Target, a DUF1905 domain-containing protein from Actinomycetota: MQIEFAAPLWQWQVRTDSWWFVTVPPEHSDELADLPLPPRGFGSIRVRVTVGTTTWTTSVFPSDSNGGYVLPMKKKVREAEKLVPEKPVQVTLETIDV

Starting binder, a nanobody: QVQLQESGGGLVQPGGSLRLSCAASGFNFHKFRMYWVRQAPEKGLEWVSTINRKGNYKYYKDSVKGRFTVSRDNAKNTLYLQMNSLKPEDAAQYYCARGAHIAPLDDYRGQGTQVTVSS

The predicted pose of the binder on its target:
């Protein structure tokens, strides 16, 4: 399954750790939530992600109180693509092993 | 704030039955797959069962298939685990969970309920 969207980059800071995410829009989060999961899964979904010219693999997680999936945005990707919180990020997700 | 509260554990003899409940609040319960996991002393967290958002697809660890039944009532924001034919190896603290144990995001699970199986 492949999903394309734009979403704002946002920061989550707990204790001494700071993490950056985008939230998958509700329509696409509902599609992710309905995927058949492997019997051993704990709700994470493996994805191949493309932002600008950068492609990497990671997982998305259901974290938002409304069932929104969140995508971690690694520091090296944010720097390479010059991502800023004020500008929506264009994201392509492709689910892996589903 | 997200809250999950497990109940229904207790002491039972081998072959007995228990029904666990998990009351959920602080999030849109019907939007999430839900999970039962367990932890025995000196063991890691073990996946037991998964149920989809509508409750019509259910998944089980091989060792509990045919003995355990997961269900949910989205109108009551409640998750259930019917445990039949209980074995000593099923003794554990049982937790319901909304999502995977993943840093940096907090693991959303309750305090757990103890299931003890012994004569």

The target site includes an acidic helix (D30, D34), a loop from L35 to G43, aromatic strand residues (W12, W19, F21, F61) and the stretch from P62 to D64. Numbering runs sequentially along each chain, without an antibody scheme. All structures and binding effects here are computed by a model, not measured. Each round mutates the current lead, initially the starting nanobody.

Round 1. What happens with N28->F, R33->S, Y59->R and P104->N?

Prediction: The variant comes out behind, with no reliable pose. In CDR1, binder R33 hydrogen-bonds to target Y69 and the backbone of L32, A33 and L35. Serine is probably too short to do the same, though any of the mutations could contribute.

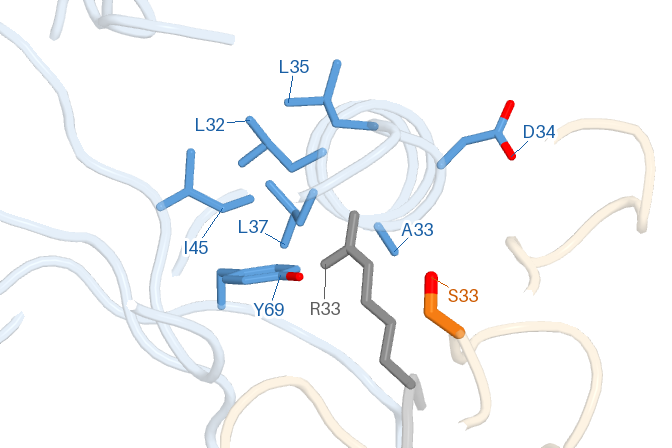
R33->S, with the old side chain in gray, the new in orange, and target residues including L32, A33, L35 and Y69 in blue. The close-ups each come from a single predicted structure, whose polar contacts are dashed; a bond that most other predictions lack is treated as absent in the text.

Round 2. How do R33->F and A100->G fare?

Prediction: They fall behind, and the pose is uncertain. Phenylalanine cannot make arginine's side-chain hydrogen bonds, while glycine removes the CDR3 methyl group beside target F42. Either loss could matter.

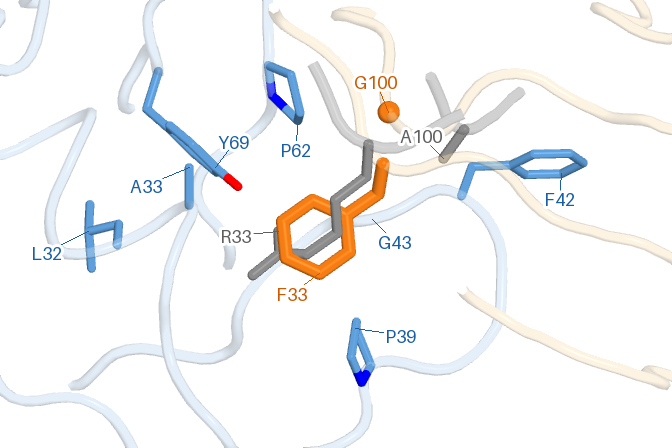
R33->F and A100->G with target A33, F42 and Y69.

Round 3. What follows from I102->P and A103->P?

Prediction: This pair comes out ahead and becomes the current lead. Where binder I102 rests on target F61, P102 reaches F21 and S63 as well. Binder position 103, previously without a steady contact, now grazes target W19. Binder T50 gains a hydrogen bond to the target's P39 backbone, and binder A100 meets target F61. Proline rings suit aromatic surfaces and may also stiffen CDR3.

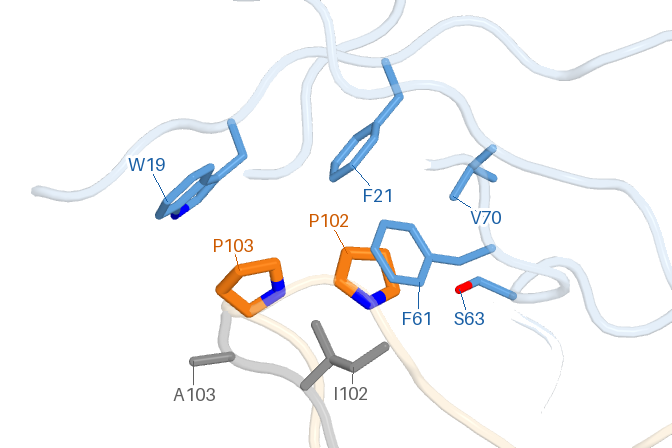
I102->P and A103->P with target W19, F21 and F61, the old binder overlaid on the new pose.

Round 4. What do K58->I and A100->G do?

Prediction: They put the design behind. Binder position 58 has no stable contact either way. Binder A100 lies against target F42 and F61 and shares a backbone hydrogen bond with F42, whereas glycine only skims that surface. Since the backbone bond also goes, added flexibility may be responsible.

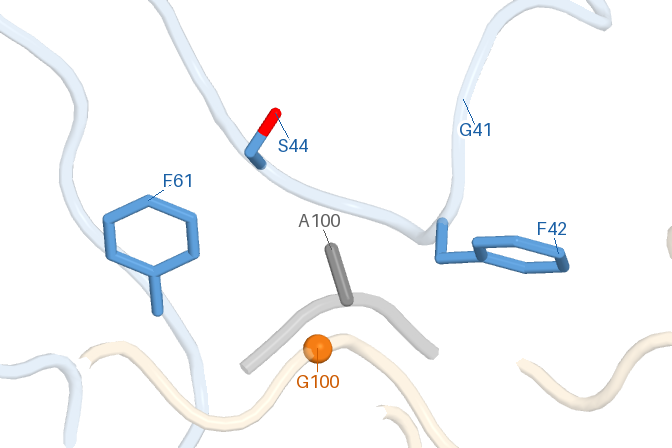
A100->G beside target F42 and F61.

Round 5. Where do N28->T, R33->W, N56->K and H101->S leave the design?

Prediction: Far behind, without a dependable pose. In the current lead, binder N28 bonds to the backbone of target S65 and binder R33 grips the area around target A33, while binder N56 and H101 make little or no contact. The cause cannot be assigned to one mutation.

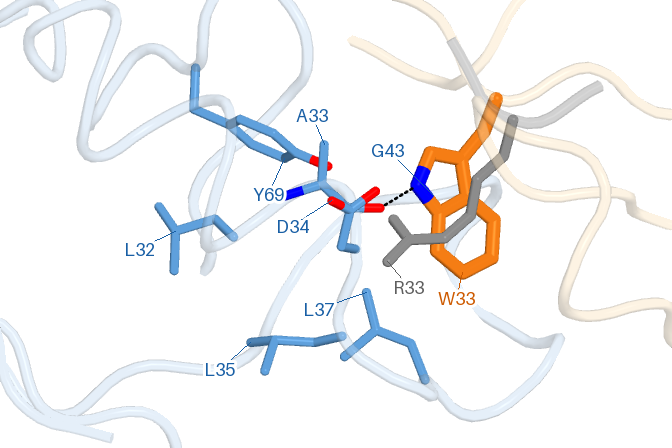
R33->W near target A33, L35, L37 and Y69.

Round 6. How about N28->H, R53->N, P102->L and P104->Y?

Prediction: This set lands far behind and cannot be placed with confidence. Neutral asparagine cannot keep binder R53's salt bridges to target D30 and D34. The binder also gives up prolines that rest on target W19, F21 and F61, so both charge pairing and loop shape may suffer.

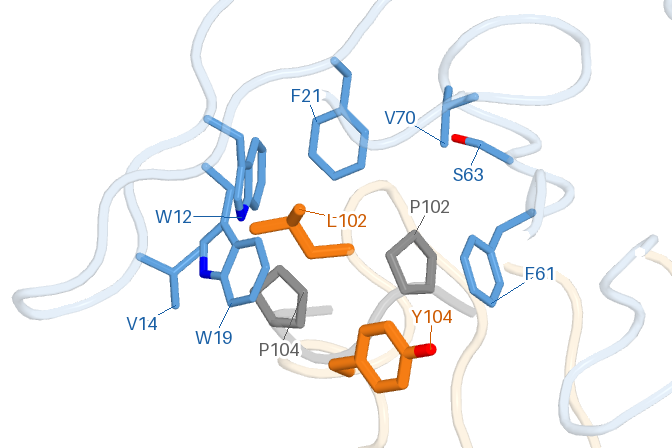
P102->L and P104->Y with target W12, W19, F21 and F61.

Round 7. What is the effect of G99->R and P103->D?

Prediction: The design drops far behind, its pose unresolved. Binder G99 and P103 lightly touch target F42 and W19, respectively. Putting charges beside those rings may cost hydration without supplying a partner.

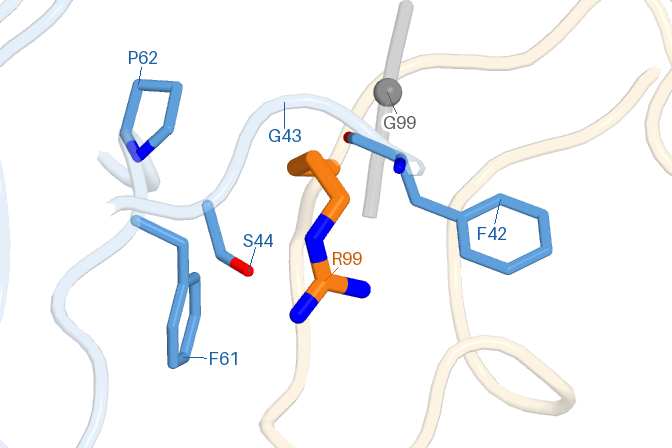
G99->R near target F42, F61 and P62.

Round 8. How do G99->K and H101->M compare with the current lead?

Prediction: They come out behind. Both positions go from glancing contact to packing: binder K99 on target F42, F61 and P62, and binder M101 on target F21, S63 and V70, with a backbone hydrogen bond to S63. However, binder A100 loses its hold on target F42, and binder T50 its bond to target P39. The new contacts may come at the price of displacing existing ones.

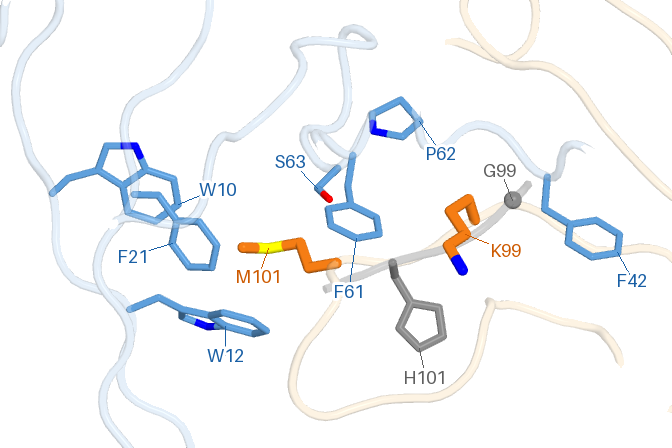
G99->K and H101->M with target F21, F42, F61 and S63.

Round 9. What comes of Y59->M and R98->I?

Prediction: The pair finishes far behind, with no trustworthy pose. Binder Y59 lies on target P39, a favorable pairing of rings that methionine may not reproduce. Isoleucine's side chain cannot replace binder R98's hydrogen bond to the target's S63 backbone.

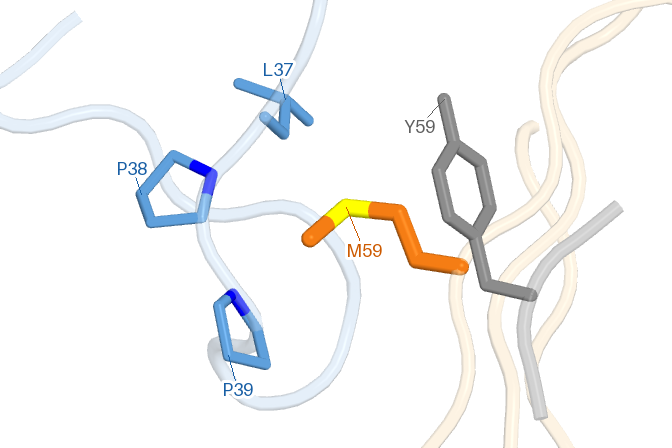
Y59->M beside target L37, P38 and P39.

Round 10. What happens with F32->W, R33->W, K58->I and H101->S?

Prediction: The combination comes out ahead, and all four mutations carry forward. Binder W32 keeps target P62 but trades S65 and G67 for S63 and D64. Binder W33 retains part of arginine's role, bonding to the backbone of target A33 and leaning on L37; tryptophan offers both an NH donor and a broad face. Binder I58 and S101 make little or no contact. In CDR2, K54 gains a salt bridge to target D34, and binder Y57 settles on target L35.

R33->W and H101->S also appear in round 5, so the accompanying mutations evidently matter.

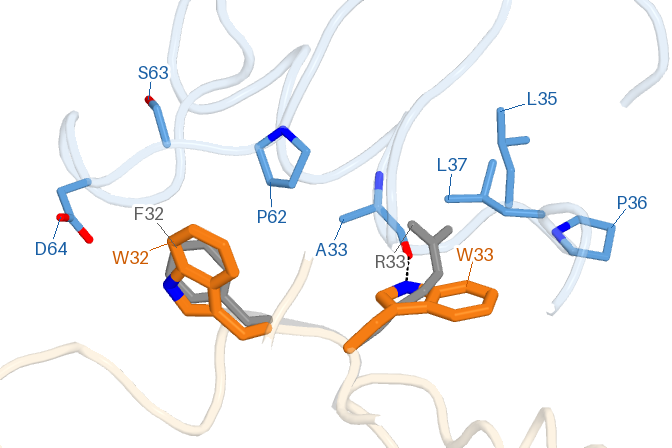
F32->W and R33->W with target A33, L37, P62, S63 and D64.

Round 11. How do Y59->W and P104->I fare?

Prediction: They fall far behind, and no clear pose emerges. Binder Y59 sits on target P39, and binder P104 on target W12 and W19. Both replacements are hydrophobic, which suggests that shape matters in at least one of these spots.

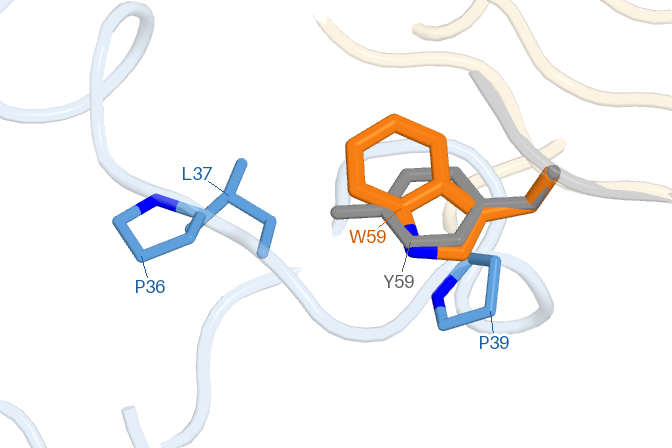
Y59->W with target P36, L37 and P39, the variant overlaid on the earlier design's pose.

Round 12. What about W32->Y, Y35->I, A100->Y and P104->M?

Prediction: This variant is far behind, with its placement in doubt. Isoleucine lacks the hydroxyl through which binder Y35 bonds to the target's G43 backbone, and tyrosine at binder position 100 may crowd target F42. The other mutations alter residues that touch target P62, W12 and W19, so the cause remains open.

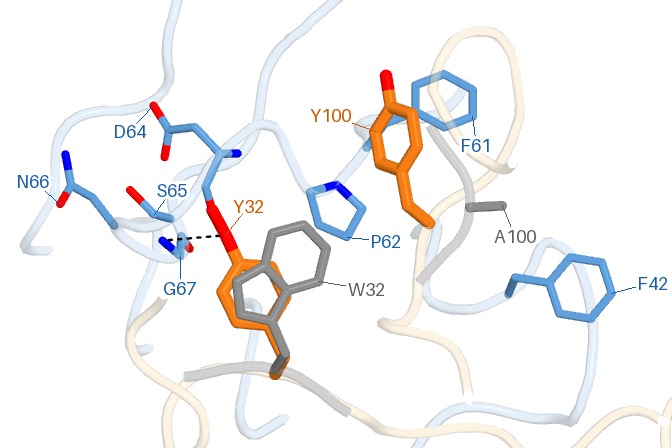
W32->Y and A100->Y near target F42, F61, P62 and D64.

Round 13. Where do Y57->W and A100->Y place the design?

Prediction: Far behind, again lacking a reliable pose. Binder Y57 covers target L35 and P36, where tryptophan may fit poorly. Binder A100 meets target F42 backbone to backbone, perhaps leaving little room for a ring, though A100->Y is not tested alone.

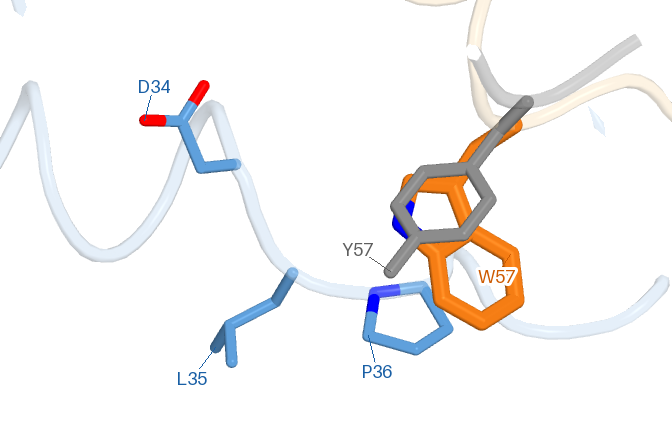
Y57->W beside target D34, L35 and P36.

Round 14. What do G99->A and D107->I do?

Prediction: They move the design ahead, making it the current lead. Binder A99 and I107 both press against target F42, where glycine only brushes it and aspartate has no steady contact. Binder Y59 gains a bond to the target's L37 backbone, and binder P103 takes over target W12 from binder P104. Binder V37's packing and A100's backbone bond with target F42 are lost, but the new nonpolar cover for that ring plausibly outweighs them.

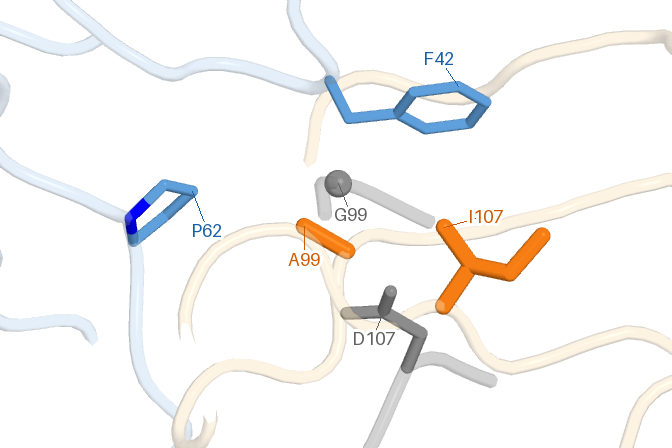
G99->A and D107->I with target F42 and P62.

Round 15. What follows from A99->Y and P102->W?

Prediction: The result is far behind. Binder Y99 still meets target F42, and binder W102 extends from target F21 to W19 and F61. Binder S101 and Y108 gain contacts too. Yet binder Y35 and I107 come away from target F42, and the bond to target G43 disappears, suggesting that the large rings wedge this region apart.

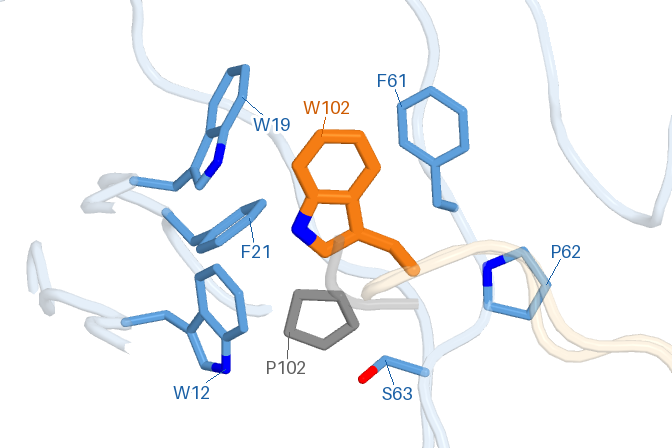
P102->W with target W19, F21 and F61.

Round 16. How do W32->F, Y35->F, P104->N and Y108->K turn out?

Prediction: They come out far behind. Binder F35 stays on target F42 but has no hydroxyl for G43. Binder F32 keeps target P62 while exchanging S63 and D64 for G67, and binder position 104 leaves target F61. Binder position 108 grazes target D64 either way. Binder Y59's hydrogen bond and A99's packing also go, and new contacts from binder K31 and S101 apparently do not compensate.

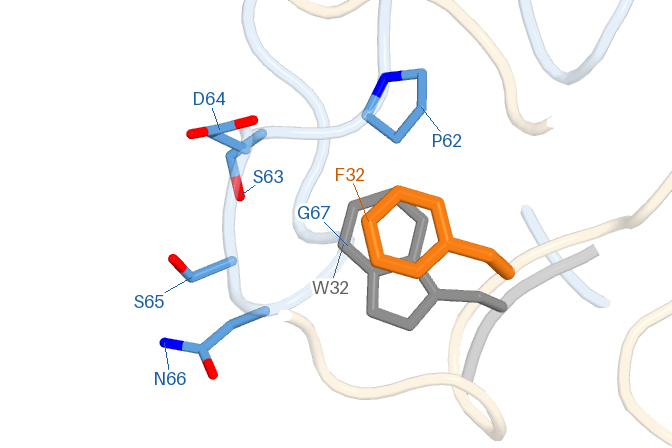
W32->F near target P62, S63, D64 and G67.

Round 17. What is the effect of Y57->L and Y108->I?

Prediction: The variant comes out about level, and the current lead stays. Binder L57 keeps target P36 but loses L35, while binder position 108 gives up a faint touch on target D64. Neither tyrosine seems essential.

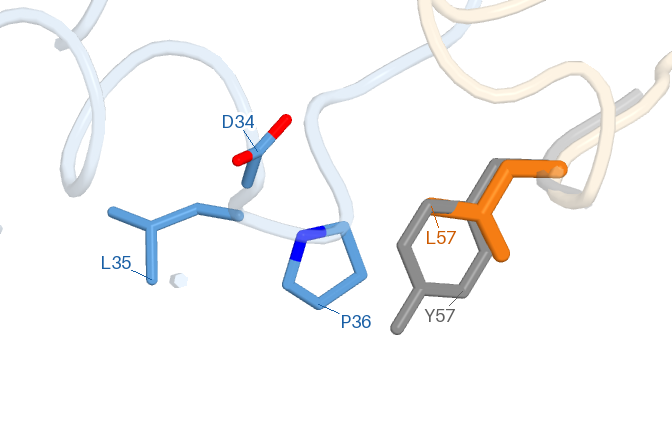
Y57->L beside target D34, L35 and P36.

The best design is the one from round 14, far ahead of the start in the prediction and with a confidently modelled interface. It carries F32->W, R33->W, K58->I, G99->A, H101->S, I102->P, A103->P and D107->I.

Final sequence: QVQLQESGGGLVQPGGSLRLSCAASGFNFHKWWMYWVRQAPEKGLEWVSTINRKGNYIYYKDSVKGRFTVSRDNAKNTLYLQMNSLKPEDAAQYYCARAASPPPLDIYRGQGTQVTVSS

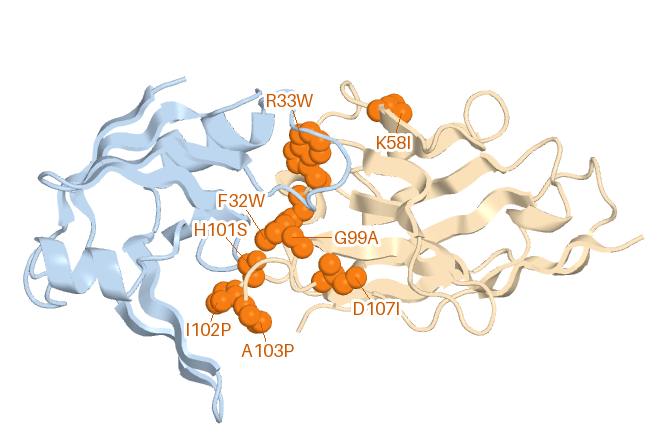
The whole final complex, with the target in pale blue, the binder in pale orange and side chains that differ from the start as orange spheres.

The predictions favor a binder that surrounds target F42 with modest nonpolar side chains, A99 and I107, alongside Y35, whose hydroxyl reaches the target's G43 backbone. For target W12, W19, F21 and F61, they favor compact binder prolines at 102 to 104, followed by L105. Binder W32 covers target P62 to D64, with binder R98 supplying a positive charge for target D64.

Along target A33 to R40, the favored binder residues combine packing with hydrogen bonds to the backbone, as W33, T50 and Y59 do, supported by W47 and a tyrosine or leucine at 57. Target D30 and D34 suit the binder's basic K31, R53 and K54.

Because the mutations come in groups, the cautions are inferences. The predictions favor avoiding bulky or charged residues at binder position 99, glycine or tyrosine at 100, and larger replacements for the CDR3 prolines. They also favor keeping binder Y35 and Y59, and passing up extra contacts that displace the hold around target F42.